The starting design was a 67-residue minibinder that lay across a sheet of the target, an Ig-like domain-containing protein from Streptomyces. None of the binders described here was made or assayed, so every structure and outcome is a prediction.

Target sequence: MTAGAAQALQVIMRSSRFEASDDRSTVARAAQDLSEGAGVSGTGDGDVCRIYTPVGTAEAELRITWRRSGSVPESDPDPKFTVLPMGERALTATDGAFLRFVCRSAKLTGAGPAHVDIGVERGGMPTTPEGDPGELKDAYATVAHSFSLAMAKELDCEDDAGLPEKPELRPRQ

Starting design: RTVSAVLRTPEARRRIANTPVGASFEFGEYRVRVEAKEYDFDIAYVEATPLDGSAPPARMFIRLNHR

Co-folded model of the target and the binder:
């Protein structure tokens, strides 16, 4: 996890102390599940990890999730989201972010490339998120990018699935 | 059992998927309102309110996973 992602987690969790549900192989395990769990349809979903503070409630936890899907038609985003120019599609909000990338990899045998997305989601939130909206959107997108890049590397995606080394947080124009 | 665990069950996901934005339904101990859907990622944003008033409403994203 990058220093930028760790700092983003502090913004999201409002704490400099937090714990993950698995200590060393959460992304590698998720990549294995993604590779093996596709079945006939080539789709699936699961957890990467959960992040929480020692004194937080279940609603304070942050869930990192994955989904594998087929080709997805582009649609107009819900007004809740800001569109970011990274991966196949990236959306960020004040309480979550989602990034989809296209992976071509020998580890993912089958028809066509895999469409993989990473979600960063709270387990439940009070009605209004606390903090600066722009800072929160940047933080969720930063975490989504960090886990997406790690997943792309674990899957051996060609060229890191086109993901940038650093998150692109500015909407185009 | 947390509200998050209840609403991420396959049955809850199907109910949410079949509920229009702005509509509500009861599921388990909760009234669930669908606040938004993002079809590109097959997700919904929901607000769950305990029917017995034991806690304030909670909001969360739910992956719909139609299969």
């Amino acid at each position: 996890m990058t220093a930028g992602a760790a700092q983003a987690l502090q913004v999201i969790m409002r704490s400099s102390r937090f714990e993950a549900s698995d200590d060393r192989s959460t992304v590698a395990r998720a990549a294995q599940d993604l590779s093996e769990g596709a079945g006939v349809s080539g789709t699936g979903d699961g957890d990467v990890c959960r992040i929480y503070t020692p004194v937080g409630t279940a609603e304070a936890e942050l869930r990192i999730t994955w989904r594998r899907s087929g080709s997805v038609p582009e649609s107009d985003p819900d007004p809740k989201f800001t569109v970011l120019p990274m991966g196949e599609r990236a959306l960020t909000a004040t309480d979550g972010a989602f990034l989809r990338f296209v992976c071509r990899s020998a580890k993912l045998t089958g028809a066509g490339p895999a469409h993989v997305d990473i979600g960063v989601e709270r387990g439940g939130m009070p009605t209004t998120p606390e903090g600066d909206p722009g800072e929160l959107k940047d933080a969720y997108a930063t975490v989504a990018h960090s886990f997406s890049l790690a997943m792309a590397k674990e899957l051996d995606c060609e060229d890191d699935a086109g993901l940038p080394e650093k998150p692109e947080l500015r909407p185009r124009q | 059992r947390t509200v998050s665990a209840v609403l991420r069950t396959p049955e809850a996901r199907r109910r949410i998927a079949n509920t229009p934005v702005g509509a509500s339904f009861e599921f388990g101990e909760y009234r669930v309102r669908v606040e938004a859907k993002e079809y590109d990622f097959d997700i919904a944003y929901v607000e769950a309110t305990p029917l017995d008033g034991s806690a304030p409403p909670a909001r969360m994203f739910i992956r719909l996973n139609h299969r």

The binder's F41 reached from a loop into a patch around target L91 and F98, while neighboring D40 formed salt bridges with target R89 and R100. From the binder's strands, I43, Y45 and F61 covered target K80, F81, D95 and F98. Binder R63 paired with target D117 and E121, and binder R8, on the first helix, also reached E121. Both chains had an R63 and an R67. This design served as the current lead until a mutant improved on it.

The first mutant combined S4→E and R8→K, and predicted affinity was essentially unchanged. Serine had only grazed the target, whereas glutamate formed salt bridges with target R50 and R63, although it also approached the like charge of target E61. Lysine gave up the arginine's bridge to target E121. Gain and loss may have offset each other, and neither swap was kept.

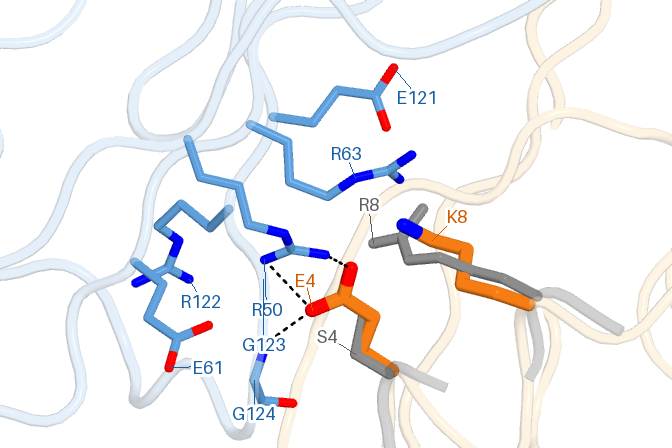
S4→E and R8→K near target R50, E61, R63 and E121, with old side chains in gray, new ones in orange and target residues in blue. Each close-up shows one of several predicted models, with close polar atoms joined by dashes; the text follows the consensus of the predictions, so the two can differ.

With D42→G and A58→R, the modelled interaction stayed about as strong. Binder position 42 only brushed target R67, with or without a side chain. The new arginine found a salt bridge with target E59, while binder N65 lost its hold on target D45. An added charge pair brought no net benefit here, and the starting design remained the current lead.

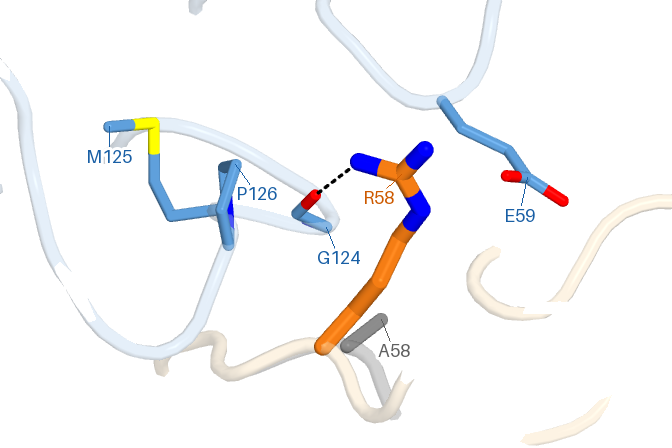
A58→R beside target E59, G124, M125 and P126.

E38→L, F41→W and I43→A together had a strongly negative predicted effect. Tryptophan touched the same target residues as phenylalanine, but adjacent binder D40 lost its bridge to target R100. Leucine could not replace the glutamate's hydrogen bond to the backbone of target D78, and alanine offered target F98 less surface than isoleucine. The larger ring may have displaced the loop, though no swap was tested alone.

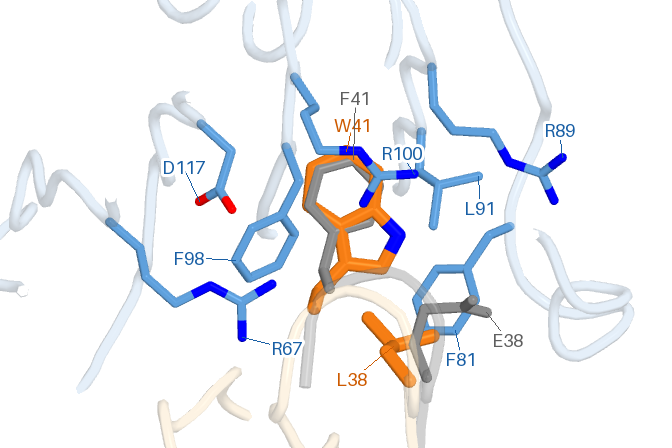
F41→W and E38→L among target F81, R89, L91, F98 and R100.

The next mutant carried E47→D, R59→P and R63→I, and its predicted affinity was far lower. It could not be placed reliably on the target. In the current lead, binder R63 had hydrogen bonded to target T65 and paired with target D117 and E121, which isoleucine cannot do. Binder R59 had shared a backbone hydrogen bond with target M125, and proline, lacking an amide hydrogen, could have disrupted that strand. Binder E47 had made little contact.

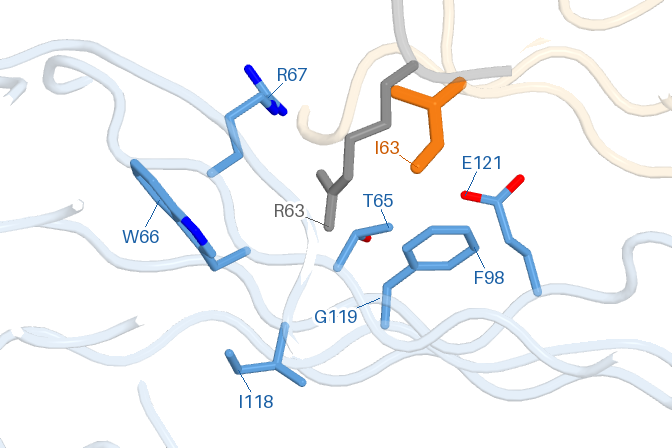
R63→I opposite target T65, F98 and E121.

Swapping L7→A and Y39→P made the modelled interaction much stronger, and this mutant became the current lead. Direct contacts did not explain the result: position 7 had no lasting contact before or after, and position 39 only skimmed the loop around target S75. Elsewhere, binder T2 and V3 settled against target M125, while binder R59 lost its hydrogen bonds to target M125 and T127. Proline may have stiffened the loop carrying binder D40 and F41, or alanine may have let the first helix reseat.

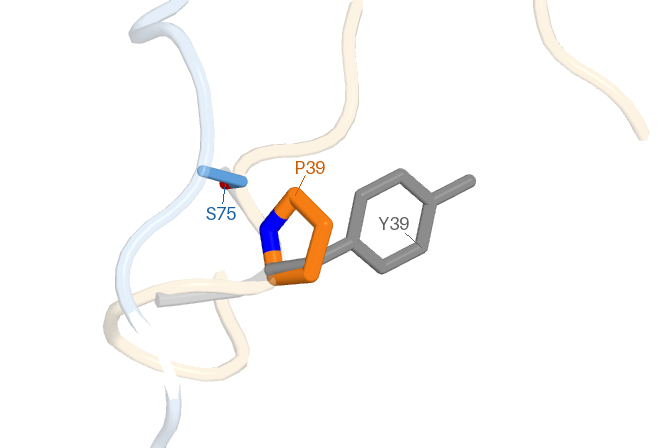
Y39→P next to target S75.

R13→E, Y45→F and F61→H, made on that new lead, lowered predicted affinity sharply. Without its hydroxyl, position 45 lost the hydrogen bond to target D95. Histidine hydrogen bonded to target K80 but no longer covered target F81, A93 and G96 as phenylalanine had. Position 13 was marginal in both forms, so the damage more likely came from the aromatic pair.

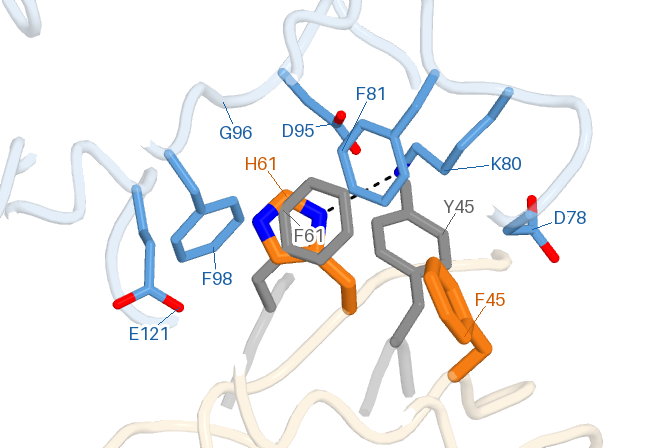
F61→H and Y45→F against target K80, F81, D95 and F98.

For R8→Q with D42→Q, the predicted effect was negative. Binder Q8 hydrogen bonded to target R63, removing a meeting of like charges, but forfeited the bridge to target E121 and a bond to the backbone of target R122. Binder Q42 gained hydrogen bonds to target R67, while binder D40 lost its bridge to target R100. The new neutral bonds apparently did not repay the lost charge pairs.

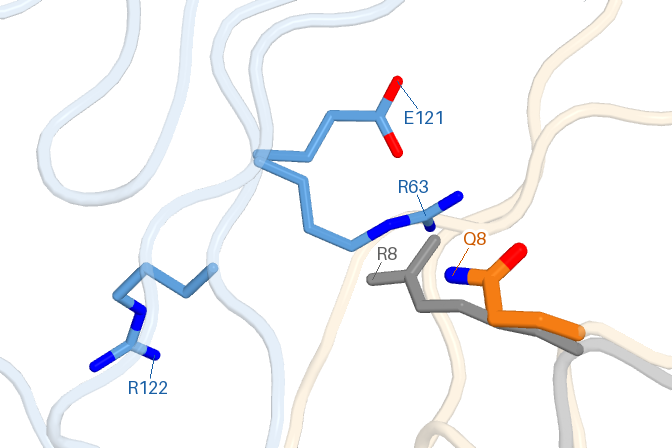
R8→Q near target R63, E121 and R122.

A mutant with R1→Q, S4→D and P39→G gave a much weaker modelled interaction. Position 1 stayed off the target, and aspartate paired with target R63 while sitting near acidic target E61. Beside the new glycine, binder E38 lost its bond to target D78 and binder D40 its bridge to target R100. This fitted the idea that proline had steadied the loop, without isolating it.

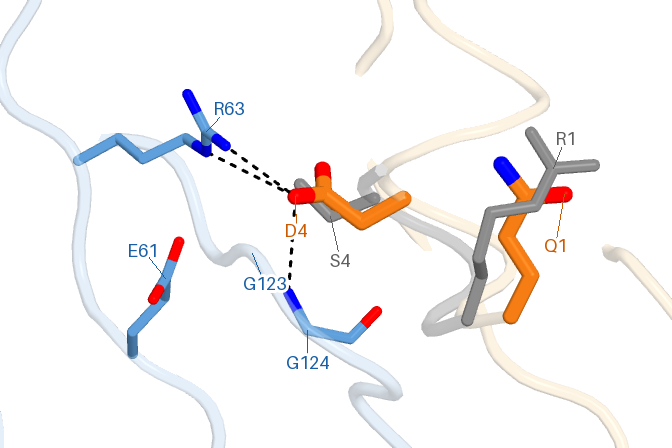
S4→D and R1→Q with target E61, R63, G123 and G124.

S4→N, Y30→A and P57→V left predicted affinity far below that of the current lead. Serine had nestled against target G123 and G124, sharing a backbone hydrogen bond with G124; asparagine kept only the packing on G124. Alanine lost the tyrosine's contact with target M125, as did binder T2 and V3, and valine added little. The binder's grip on this target loop seemed to have loosened as a whole.

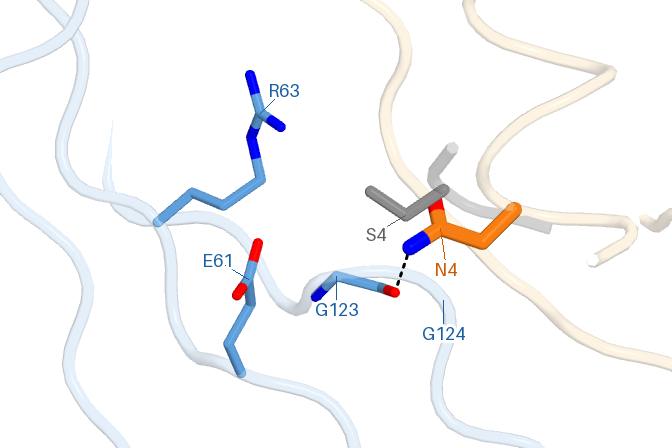
S4→N beside target G123 and G124, with E61 and R63 also drawn.

After T2→S, S4→G and Y30→W, the modelled interaction was weaker. The old residues had all rested on the target loop from G123 to M125, and none of their replacements held a lasting contact. Glycine may have frayed the start of the helix, and serine lacked the threonine's methyl group for packing. Tryptophan's extra size did not preserve the contact with target M125.

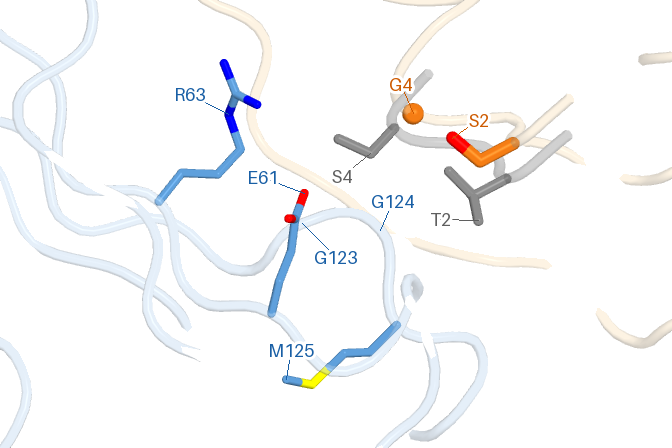
S4→G and T2→S along target G123, G124 and M125.

The combination of R13→N, F41→Y and R67→K had a large negative predicted effect. Binder positions 13 and 67 had contributed little directly. Tyrosine kept contact with target R89, F98 and R100 but left L91, L99 and D117, and the whole binder shifted. A hydroxyl is costly to bury without a partner, which could explain why this patch accommodated tyrosine differently.

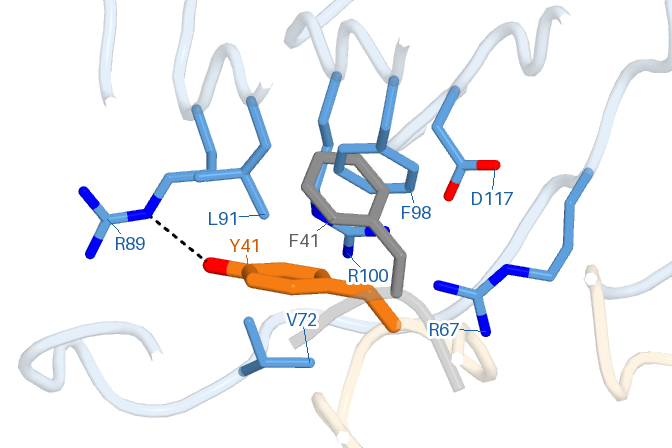
F41→Y among target V72, R89, L91, F98, R100 and D117.

Y30→N paired with R59→L weakened the modelled interaction greatly. Asparagine lost the tyrosine's packing on target M125, and binder T2 and V3 came away too. Leucine lay against target T127, and the backbone at position 59 bonded to target M125 instead of R122 and P126. That resembled the starting design, suggesting that the current lead's seating on this loop had been undone.

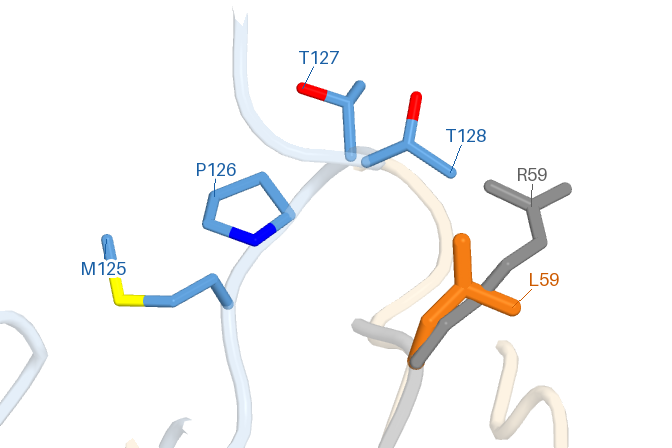
R59→L alongside target M125, P126, T127 and T128.

With D42→L and R67→E, predicted affinity was lower, for reasons the contacts left unclear. Leucine added packing and a backbone hydrogen bond to target R67, and the binder's own position 67 stayed out of steady contact. One possible cost was that binder R13 now sat near the like charge of target R67.

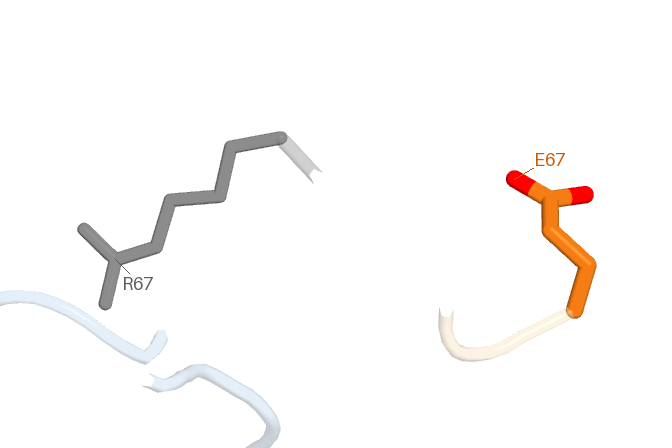
The binder's R67→E swap, with the old binder laid onto the new pose and no target residue near enough to draw.

R1→Q, A5→E and E29→R had a positive predicted effect, and all three were carried forward in the current lead. Alanine had made no lasting contact, whereas glutamate reached from the first helix to form a salt bridge with target R50. Positions 1 and 29 remained off the interface, and binder Y30 lost its packing on target M125. The new bridge was the most visible explanation, although the other swaps could have helped indirectly.

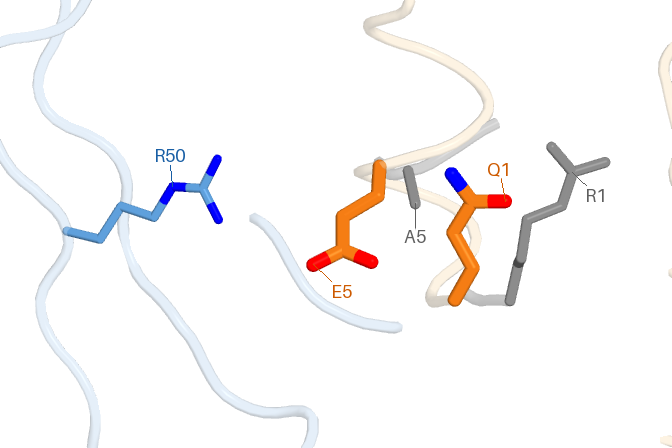
A5→E and R1→Q with target R50.

Introducing D40→Q, I43→E and Y45→D drove predicted affinity far lower, and no dependable binding arrangement emerged. Glutamine removed the charge that had paired with target R89 and R100. Glutamate put a charge where isoleucine had lain on target F81 and F98, and aspartate replaced a hydrogen bond donor to target D95 with a like charge. Any of these mismatches could have contributed.

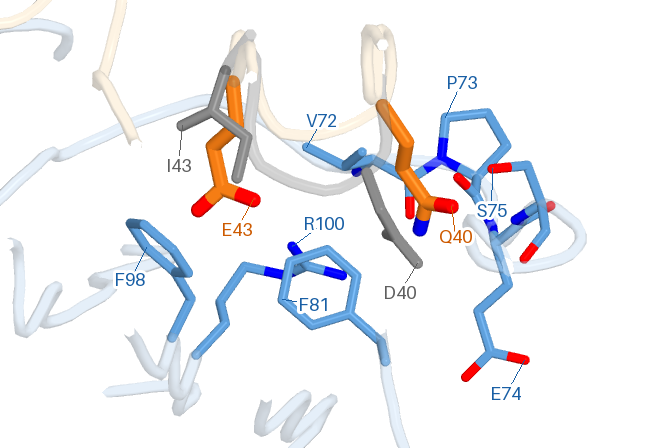
D40→Q and I43→E near target F81, F98 and R100, with the mutant laid onto the earlier design's pose.

S4→D, D40→E and F41→L made the modelled interaction much weaker. Aspartate bridged to target R50 and R63 but abandoned the serine's contacts with target G123 and G124. Glutamate kept the bridge to target R89 and lost R100, while leucine retained target L91, F98 and D117 but lost R89, L99 and R100. Preserving charge and hydrophobicity in the binder loop did not preserve its contacts, suggesting that length and shape mattered too.

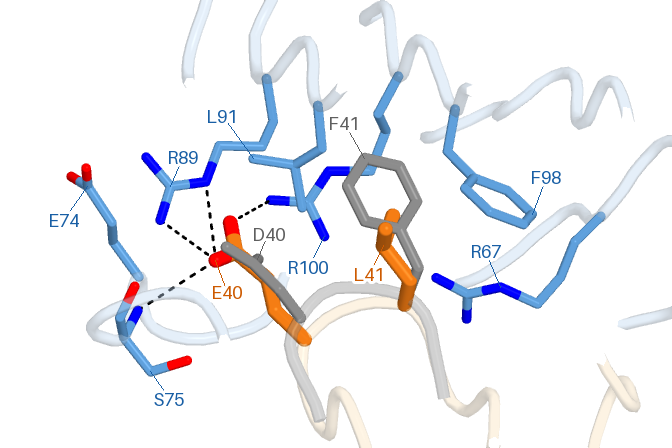
D40→E and F41→L among target R67, R89, L91, F98 and R100.

For the mutant with F41→Y, D42→Q and R63→L, the predicted effect was strongly negative. Its placement was too uncertain to read new contacts. Leucine could not supply the arginine's bridges to target D117 and E121, and tyrosine again added a hydroxyl to the ring that had sat on target L91 and F98. Binder D42 had hardly engaged the target, making its swap a less obvious cause.

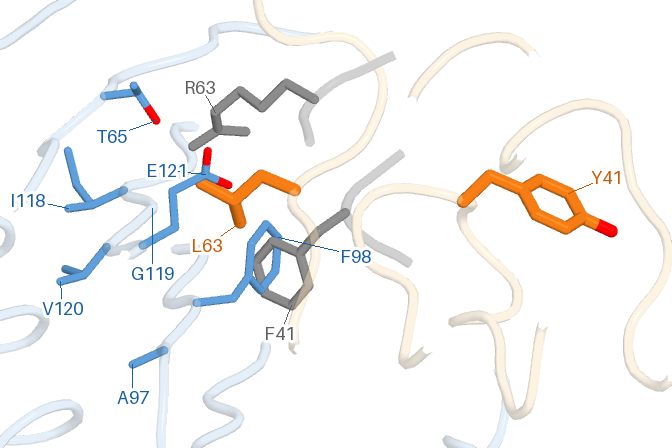
R63→L and F41→Y with target T65, F98, G119 and E121.

R8→G, E38→S and I43→H brought a steep fall in predicted affinity, again without a trustworthy placement. Glycine removed the side chain that had bridged to target E121 and may have destabilized the helix. Serine was probably too short to reproduce the glutamate's contacts with target D78, F81 and L91, and histidine offered a more polar surface to target F81 and F98.

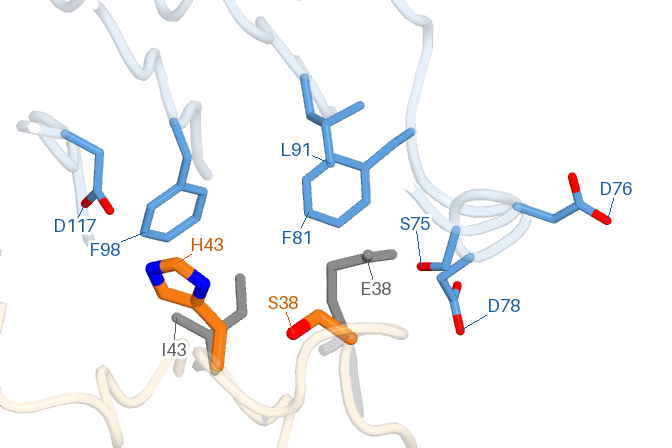
E38→S and I43→H near target D78, F81, L91 and F98, with the mutant laid onto the earlier design's pose.

The best design overall carried L7→A and Y39→P together with R1→Q, A5→E and E29→R. Its predicted affinity was far higher than that of the starting design, and its interface was modelled with confidence.

Final design: QTVSEVARTPEARRRIANTPVGASFEFGRYRVRVEAKEPDFDIAYVEATPLDGSAPPARMFIRLNHR

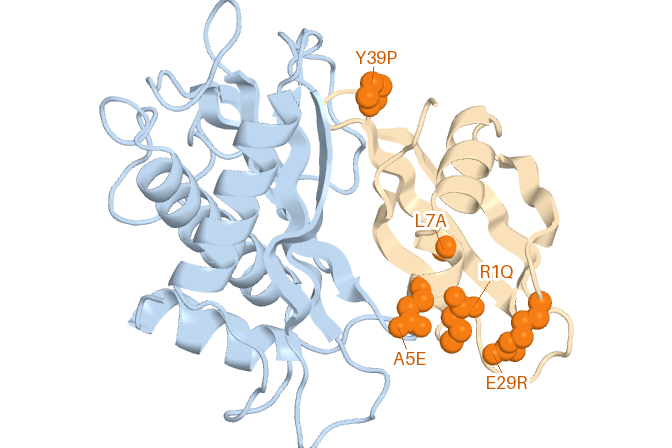
The final complex, with the target in pale blue, the binder in pale orange and side chains that differ from the start as orange spheres.

The predictions favored a hydrophobic center ringed by matched charges. On the binder, that meant phenylalanines at 41 and 61 and isoleucine at 43 over target F81, L91 and F98, with tyrosine at 45 bonding to target D95. Around them, binder D40 paired with target R89 and R100, binder R63 with target D117 and E121, binder R8 with target E121, and binder E5 with target R50. Binder E38 held the backbone of target D78, while binder T2, V3, S4 and the backbone of R59 held the target loop from R122 to P126. Alanine at 7 and proline at 39 were favored as a pair, probably for shaping the binder.

The predictions argued against resizing binder F41 or giving it a hydroxyl, placing polar side chains at 43 or 61, removing the charge at 40 or 63, and trading the snug fit of S4 for extra salt bridges. Because every mutant combined swaps, these preferences remained inferences, best supported where a position was changed repeatedly, as binder F41 was.